Q: What is the starting design, and how does it sit on its target?

A: It is a nanobody against a gammaproteobacterial immunity protein of a contact-dependent growth inhibition system. All structures and binding effects here are computed, not measured.

Q: Take these sequences, each numbered sequentially.

Target: MTTFRKLIGNINVTKNPIQQSSLELWFERVIDIPFEELSVEDICRAIRQKLCIEQLIPRVLEVLADDPLAGEYYDGELISALSTIKIEDVKNKGIVLSKSKK

Starting nanobody: QVQLVESGGGLVQAGGSLRLSCAASGSTFSIFVMGWYRQAPGKERELVAAILIGTGSTYYADSVKGRFTISRDNAKNTVYLQMNSLKPEDTAVYYCAALNLLSGRLYWGQGTQVTVSS

Backbone model:
Amino acid sequence: MTTFRKLIGNINVTKNPIQQSSLELWFERVIDIPFEELSVEDICRAIRQKLCIEQLIPRVLEVLADDPLAGEYYDGELISALSTIKIEDVKNKGIVLSKSKK
Amino acid sequence: QVQLVESGGGLVQAGGSLRLSCAASGSTFSIFVMGWYRQAPGKERELVAAILIGTGSTYYADSVKGRFTISRDNAKNTVYLQMNSLKPEDTAVYYCAALNLLSGRLYWGQGTQVTVSS
Repeated sequence: MTTFRKLIGNINVTKNPIQQSSLELWFERVIDIPFEELSVEDICRAIRQKLCIEQLIPRVLEVLADDPLAGEYYDGELISALSTIKIEDVKNKGIVLSKSKK
Repeated sequence: QVQLVESGGGLVQAGGSLRLSCAASGSTFSIFVMGWYRQAPGKERELVAAILIGTGSTYYADSVKGRFTISRDNAKNTVYLQMNSLKPEDTAVYYCAALNLLSGRLYWGQGTQVTVSS
């Protein structure tokens, strides 16, 4: 089963929940979830953060085949997240969450 | 808009081979992924294989790994599905699909029947 932990491992984060970012808290929640079990919102967040896009594609394709307007919070959320990626984002295996985006 | 035209389906004996082709036309610059789904009578549609156009990376369903190969011809916006060691359970309508980043939509071909006899 493919998971974020298997692909990029755990991220060293602050143990104090008050000091953890919402992104760090999210990643801790999903790190061991098999990709085929991720919610649409979790897929959308991973895509927006450019995490493991290549490995998420099969799940994306299954979701879109079932519901072209798939979204947790609104119709089309997944296609909106996809519009944020570029081809170079797909070639990267994953970005370390502790680094700032440029 | 994207149009997909499939070819190569037919009747084949178990153990045989077929090659499916899917040619994309129209607004093809933004196609990100192309792939094949199949649907057998009474079953849900399933993703069989996919190829990312920019990277060439491939995906295969577990049921077809080692037997099917997806490939692309960069010059023609065409993908192929080489199906070897065919089994009766591979019998289905095979659909080509393409994901376009600009629209965010999956576009579908008309489907081509593959029948594998024992």

Which parts meet?

A: The binder covers a largely hydrophobic, helical surface. Its CDR1 and CDR2 loops meet target Glu54, Ile57 and the stretch from Ile85 to Lys91, while CDR3 and the framework cover target Leu61 and Ala65. The starting design is our first reference.

Q: Do Phe29→Asp and Phe32→Leu in CDR1 weaken the interaction?

A: No, it is predicted to tighten. Leu32 keeps target Ile57 and Val90 but gives up Ile85 and Ile87, and framework Leu47 gains target Glu62. Position 29 makes no steady contact either way. Neither substitution can be credited alone, but both carry forward as the reference.

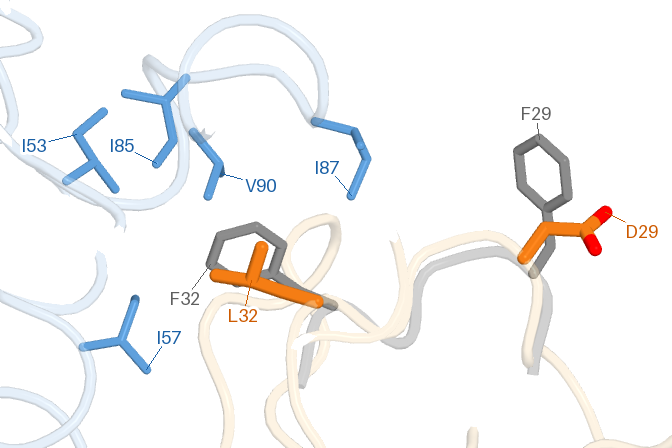
Phe32→Leu and Phe29→Asp with target Ile57, Ile85, Ile87 and Val90, showing old side chains in gray, new in orange and target residues in blue. Each close-up shows one of several predicted models, with close polar atoms joined by dashes; a bond that most other predictions lack is treated as absent in the text.

Q: What follows from Ser103→Asn with Leu106→Tyr in CDR3?

A: Decline, and a large predicted one. Ser103 only grazes target Ile79, while Leu106 rests on target Leu64 and Ala65. Tyrosine may be too bulky there, but the mutant has no reliable modelled placement to inspect.

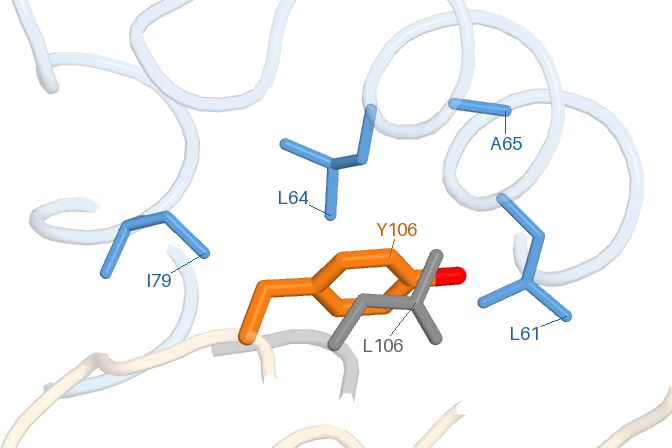
Leu106→Tyr with target Leu61, Leu64 and Ala65.

Q: Would Leu52→Asn in CDR2 lose grip?

A: Yes, the predicted grip loosens greatly, leaving no dependable bound arrangement. Leu52 lies against target Glu54 and Ile57, and a polar amide probably cannot replace that hydrophobic cover.

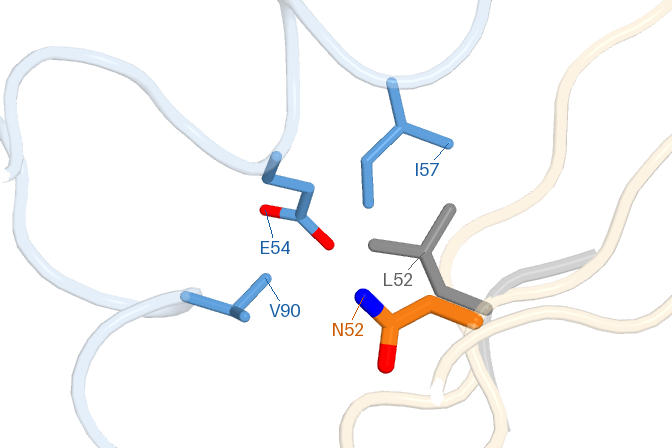
Leu52→Asn with target Glu54 and Ile57.

Q: Do Leu32→Tyr, Val33→Leu and Gly54→Asp hold the target more firmly?

A: No, far less firmly in the prediction, with no convincing placement. In CDR1, Leu32 and Val33 both touch target Ile57, so enlarging them may crowd it. Gly54 in CDR2 merely brushes target Lys91. The three effects cannot be separated here.

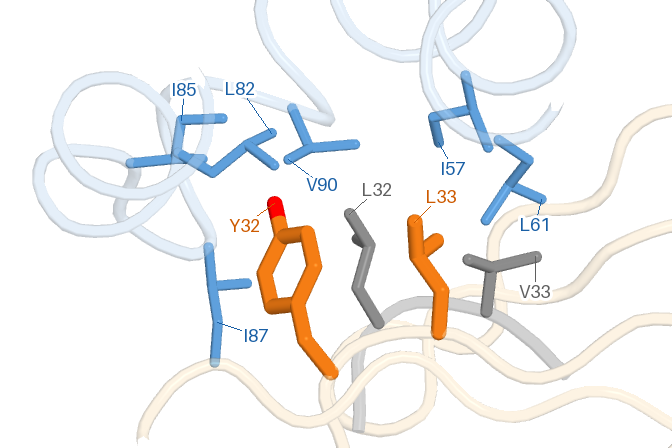
Leu32→Tyr and Val33→Leu with target Ile57, Leu61 and Val90.

Q: What do Leu32→Met and Leu106→Val do to affinity?

A: They lower predicted affinity sharply, and the model finds no trustworthy fit. Both positions stay hydrophobic, so shape may matter: methionine is longer beside target Ile57, and valine may fall short of target Leu64 and Ala65.

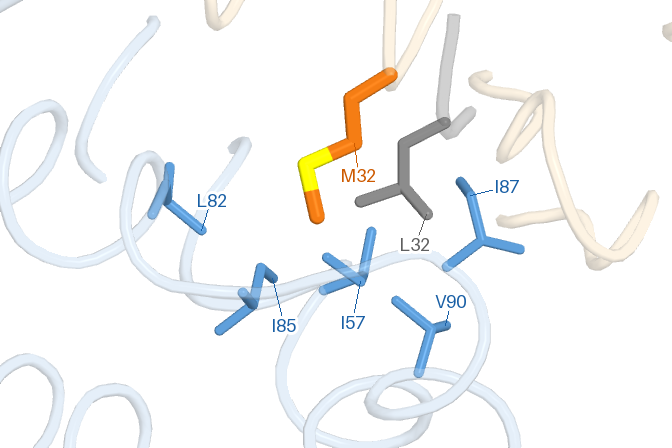
Leu32→Met with target Ile57 and Val90.

Q: Is binding enhanced by Gly54→Asp alone?

A: Yes, predicted binding is enhanced. Asp54 reaches target Ile87, although binder Leu52 loses target Ile57. The added packing may help, as might a negative charge near target Lys91, though no salt bridge appears. This becomes the reference, and it suggests the earlier triple mutant suffers from its CDR1 changes.

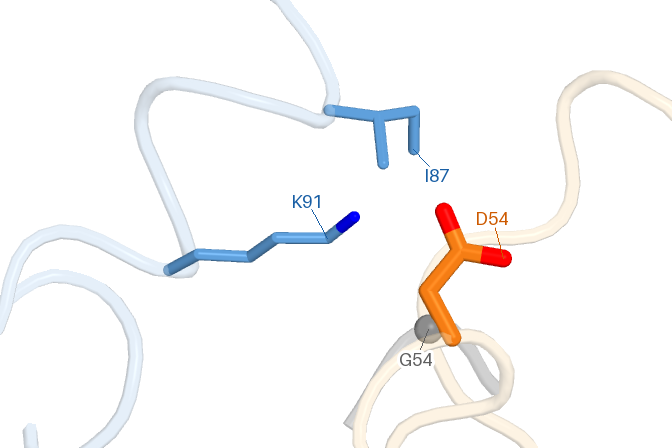
Gly54→Asp with target Ile87 and Lys91.

Q: Do Val33→Ala and Ser103→Thr weaken the interaction?

A: No, the modelled interaction tightens. Val33 presses on target Ile57 and Leu61, whereas Ala33 hardly touches, and binder Leu52 regains target Ile57. Thr103 skims target Ile79 as serine does. A smaller residue 33 may let its neighbors settle, though it is not tested alone. Both join the reference.

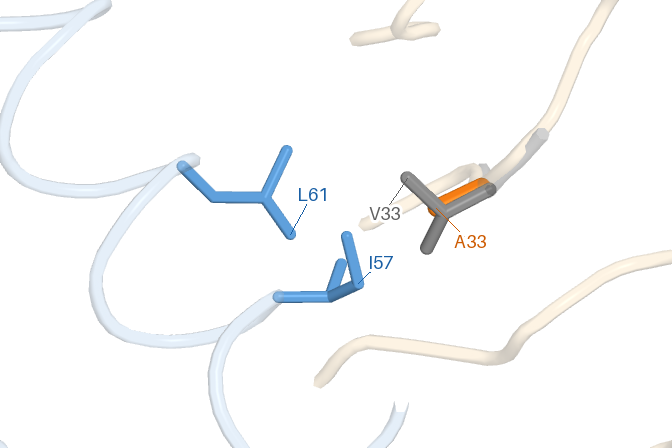
Val33→Ala with target Ile57 and Leu61.

Q: What comes of Thr28→Val and Met34→Val in CDR1, plus Leu102→Ala in CDR3?

A: Improvement, as predicted. None of these positions steadily touches the target before or after, so contacts do not explain it. All three enter the reference.

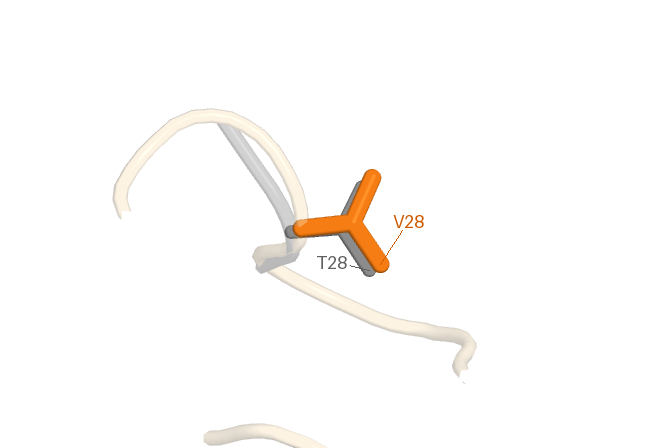
Thr28→Val, with no target residue close enough to draw.

Q: Would Leu32→Val, Asp54→Gly and Gly104→Gln lose grip?

A: Yes, the predicted grip loosens. Gln104 in CDR3 gains packing on target Ile79, Leu82 and Ser83. However, Val32 trades target Ile57 and Val90 for Ile87, Gly54 loses target Ile87, and binder Ser57 stops packing on target Glu54. The losses seem to outweigh the gain.

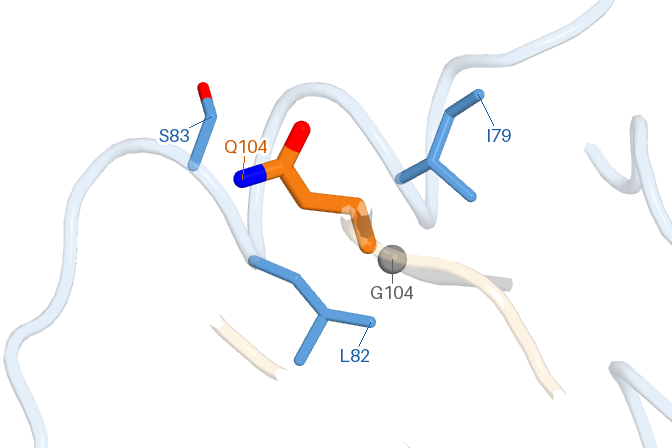
Gly104→Gln with target Ile79, Leu82 and Ser83.

Q: Do Val28→Ile, Leu32→Phe and Ala33→Thr hold the target more firmly?

A: No, the computed hold is much weaker. Ile28 stays clear, Phe32 keeps leucine's partners, and Thr33 presses on target Ile57 and Leu61. Meanwhile Leu101 in CDR3 loses target Lys86 and Ile87, so extra bulk in CDR1 may displace it.

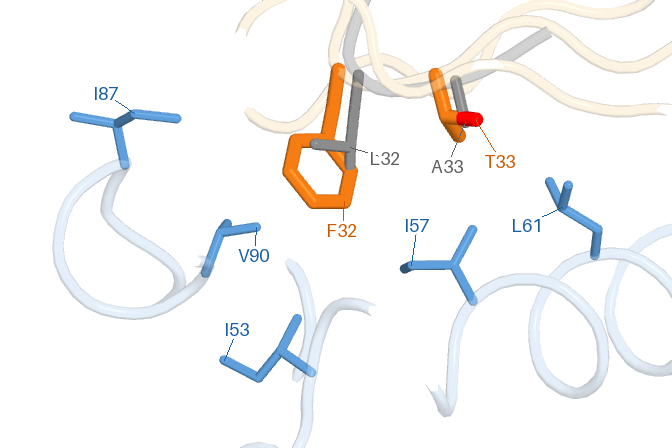
Leu32→Phe and Ala33→Thr with target Ile57, Leu61 and Val90.

Q: What do Leu32→Met and Leu101→Tyr do to affinity?

A: They lower predicted affinity. Met32 swaps target Val90 for Ile85. Leu101 nestles among target Leu82, Ile85, Lys86 and Ile87, but Tyr101 keeps only Ile87, suggesting that a flat ring fits poorly.

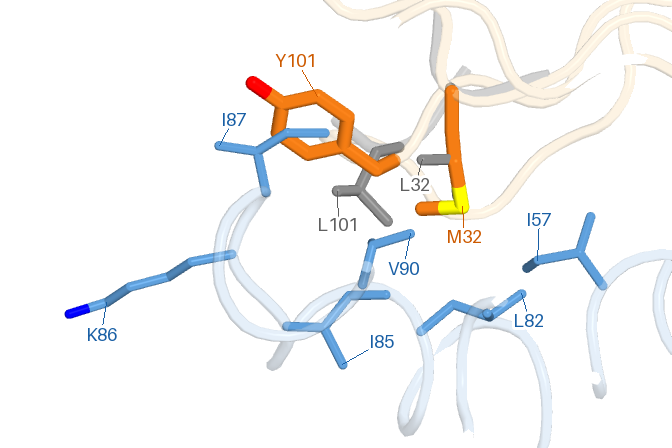
Leu101→Tyr and Leu32→Met with target Ile57, Leu82, Ile85, Lys86, Ile87 and Val90.

Q: Is binding enhanced by Asp54→Leu and Tyr59→Ile in CDR2?

A: No, predicted binding is greatly diminished. Leu54 keeps target Ile87 and adds Lys91, and Ile59 still meets target Pro58. Yet binder Leu47, Thr55 and Ser57 lose their packing on target Pro58, Lys91 and Glu54, respectively, which suggests this edge shifts.

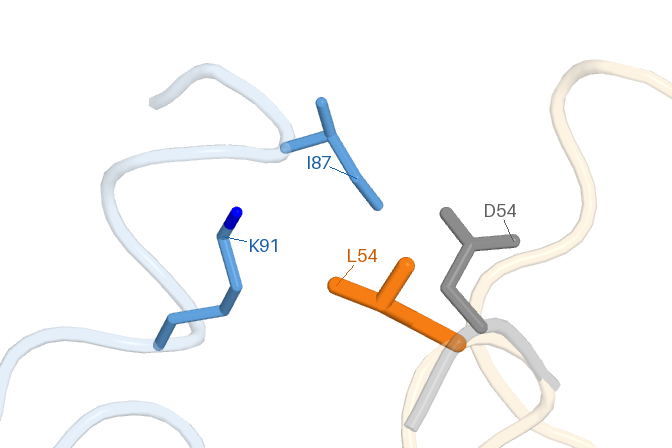
Asp54→Leu with target Ile87 and Lys91.

Q: Do Val28→Thr and Ile53→Arg weaken the interaction?

A: No, the predicted interaction is essentially unaffected. Neither position has a steady target partner before or after, which may be why even a new charge in CDR2 is tolerated. The reference stands.

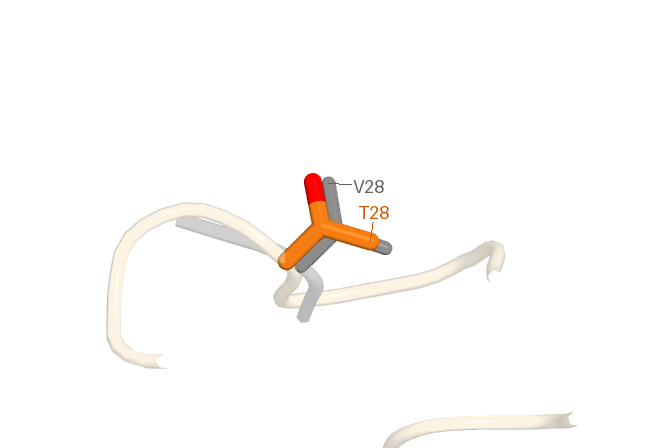
Val28→Thr, with no target residue near enough to show.

Q: What is the consequence of Leu106→Phe?

A: Decline, a steep one by prediction. The ring keeps target Leu64 and Ala65 and adds Leu61, and binder Leu99 gains target Leu64, but binder Leu101 loses target Lys86. More contact need not mean better fit. With the tyrosine and valine mutants, this suggests the site suits leucine's shape.

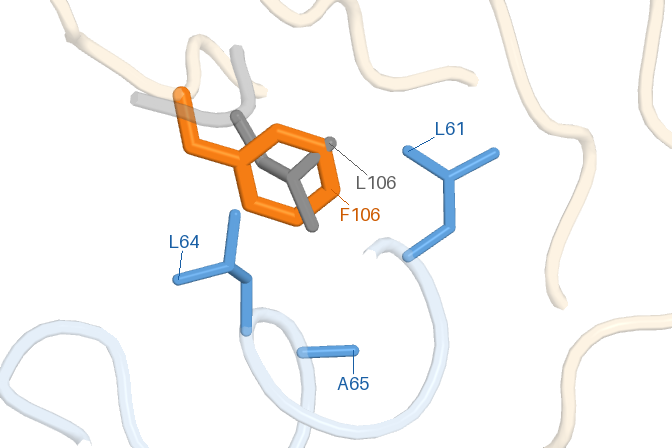
Leu106→Phe with target Leu61, Leu64 and Ala65.

Q: Would Leu32→Val, Ser57→Thr and Leu101→Trp lose grip?

A: Yes, the expected grip is far looser. Val32 loses target Ile57. Thr57 in CDR2 keeps the hydrogen bond to target Glu54 but not the packing. Trp101 only skims the patch that leucine fills, probably because it is too large.

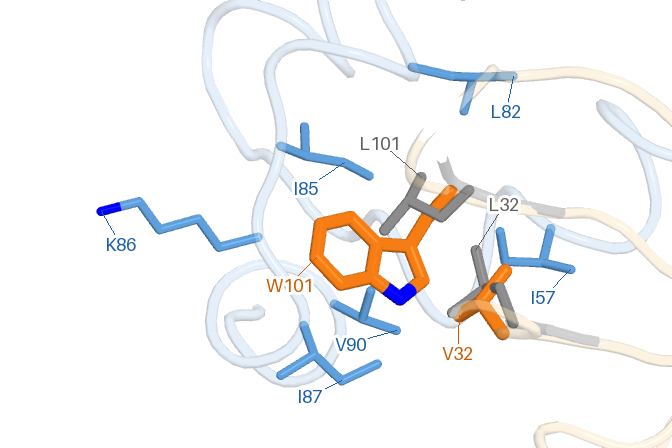
Leu101→Trp and Leu32→Val with target Ile57, Leu82, Ile85, Lys86, Ile87 and Val90.

Q: Do Ser57→Met and Thr103→Ser hold the target more firmly?

A: No, about as firmly in the prediction. Met57 gives up the hydrogen bond to target Glu54 but packs on it and on Pro58, perhaps an even trade. Position 103 still just brushes target Ile79. Neither change is kept.

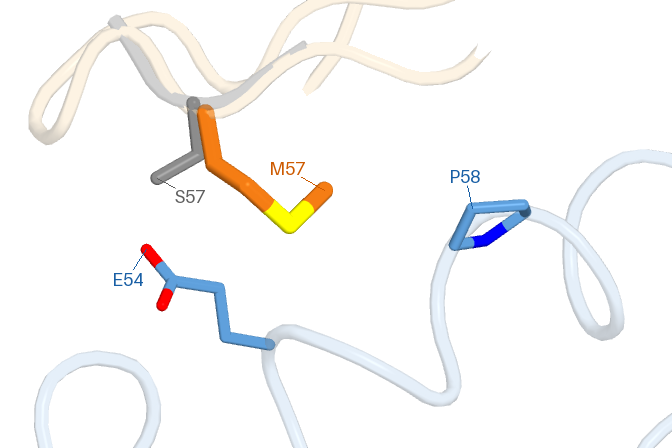
Ser57→Met with target Glu54 and Pro58.

Q: What do Asp54→Trp and Thr55→Asp do to affinity?

A: They lower predicted affinity. Trp54 covers target Ile87 and Lys91. Thr55 hydrogen-bonds to target Glu54, whereas Asp55 puts a negative charge beside it, probably causing repulsion. Binder Ser57 also loses packing on target Glu54, and binder Leu101 loses target Leu82 and Ile87.

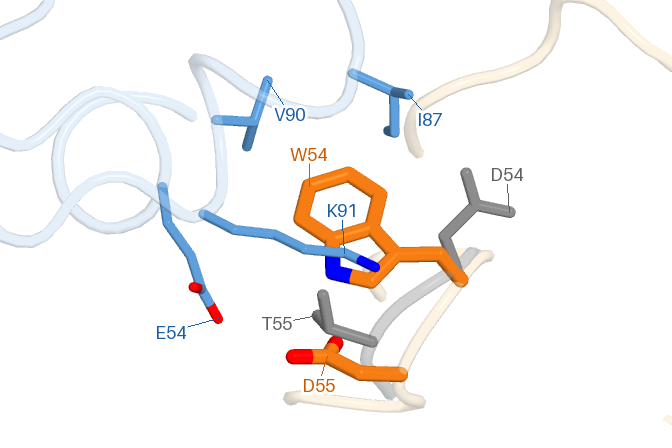
Asp54→Trp and Thr55→Asp with target Glu54, Ile87 and Lys91.

Q: Which design is best overall?

A: The reference carrying Thr28→Val, Phe29→Asp, Phe32→Leu, Val33→Ala, Met34→Val, Gly54→Asp, Leu102→Ala and Ser103→Thr. It is predicted to bind far better than the start, with a confidently modelled interface.

Its sequence: QVQLVESGGGLVQAGGSLRLSCAASGSVDSILAVGWYRQAPGKERELVAAILIDTGSTYYADSVKGRFTISRDNAKNTVYLQMNSLKPEDTAVYYCAALNLATGRLYWGQGTQVTVSS

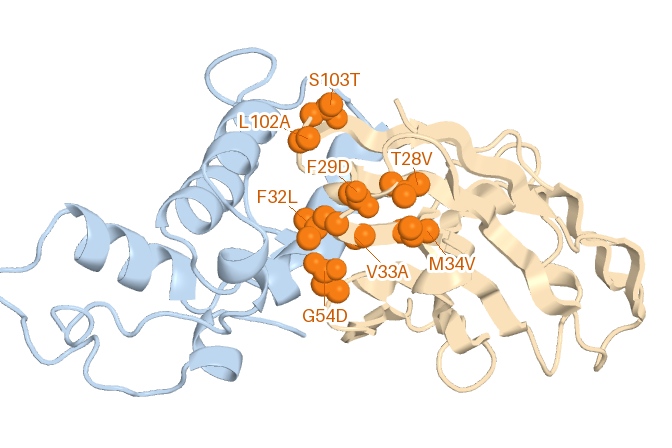
The final complex, with the target pale blue, the binder pale orange and side chains differing from the start as orange spheres.

Q: What does this target want from a binder?

A: The predictions favor medium-sized hydrophobic side chains, especially leucine: binder position 32 on target Ile57 and Val90, 52 on target Glu54 and Ile57, 101 on target Leu82 and Ile85 through Ile87, and 106 on target Leu64 and Ala65. They also favor a small residue at binder position 33 and aspartate at 54.

In the best model, binder Thr55 and Ser57 hydrogen-bond to target Glu54, though methionine seems tolerated at 57. Binder Tyr37 hydrogen-bonds to the backbone of target Leu61, and binder Leu47, Tyr59, Leu99 and Trp108 complete the packing on that helix.

The predictions disfavor asparagine at binder position 52 and phenylalanine at 106. Less certainly, since these come only in combinations, they argue against aromatic rings at 32 and 101, bulky hydrophobic residues at 54, and a negative charge at 55 beside target Glu54.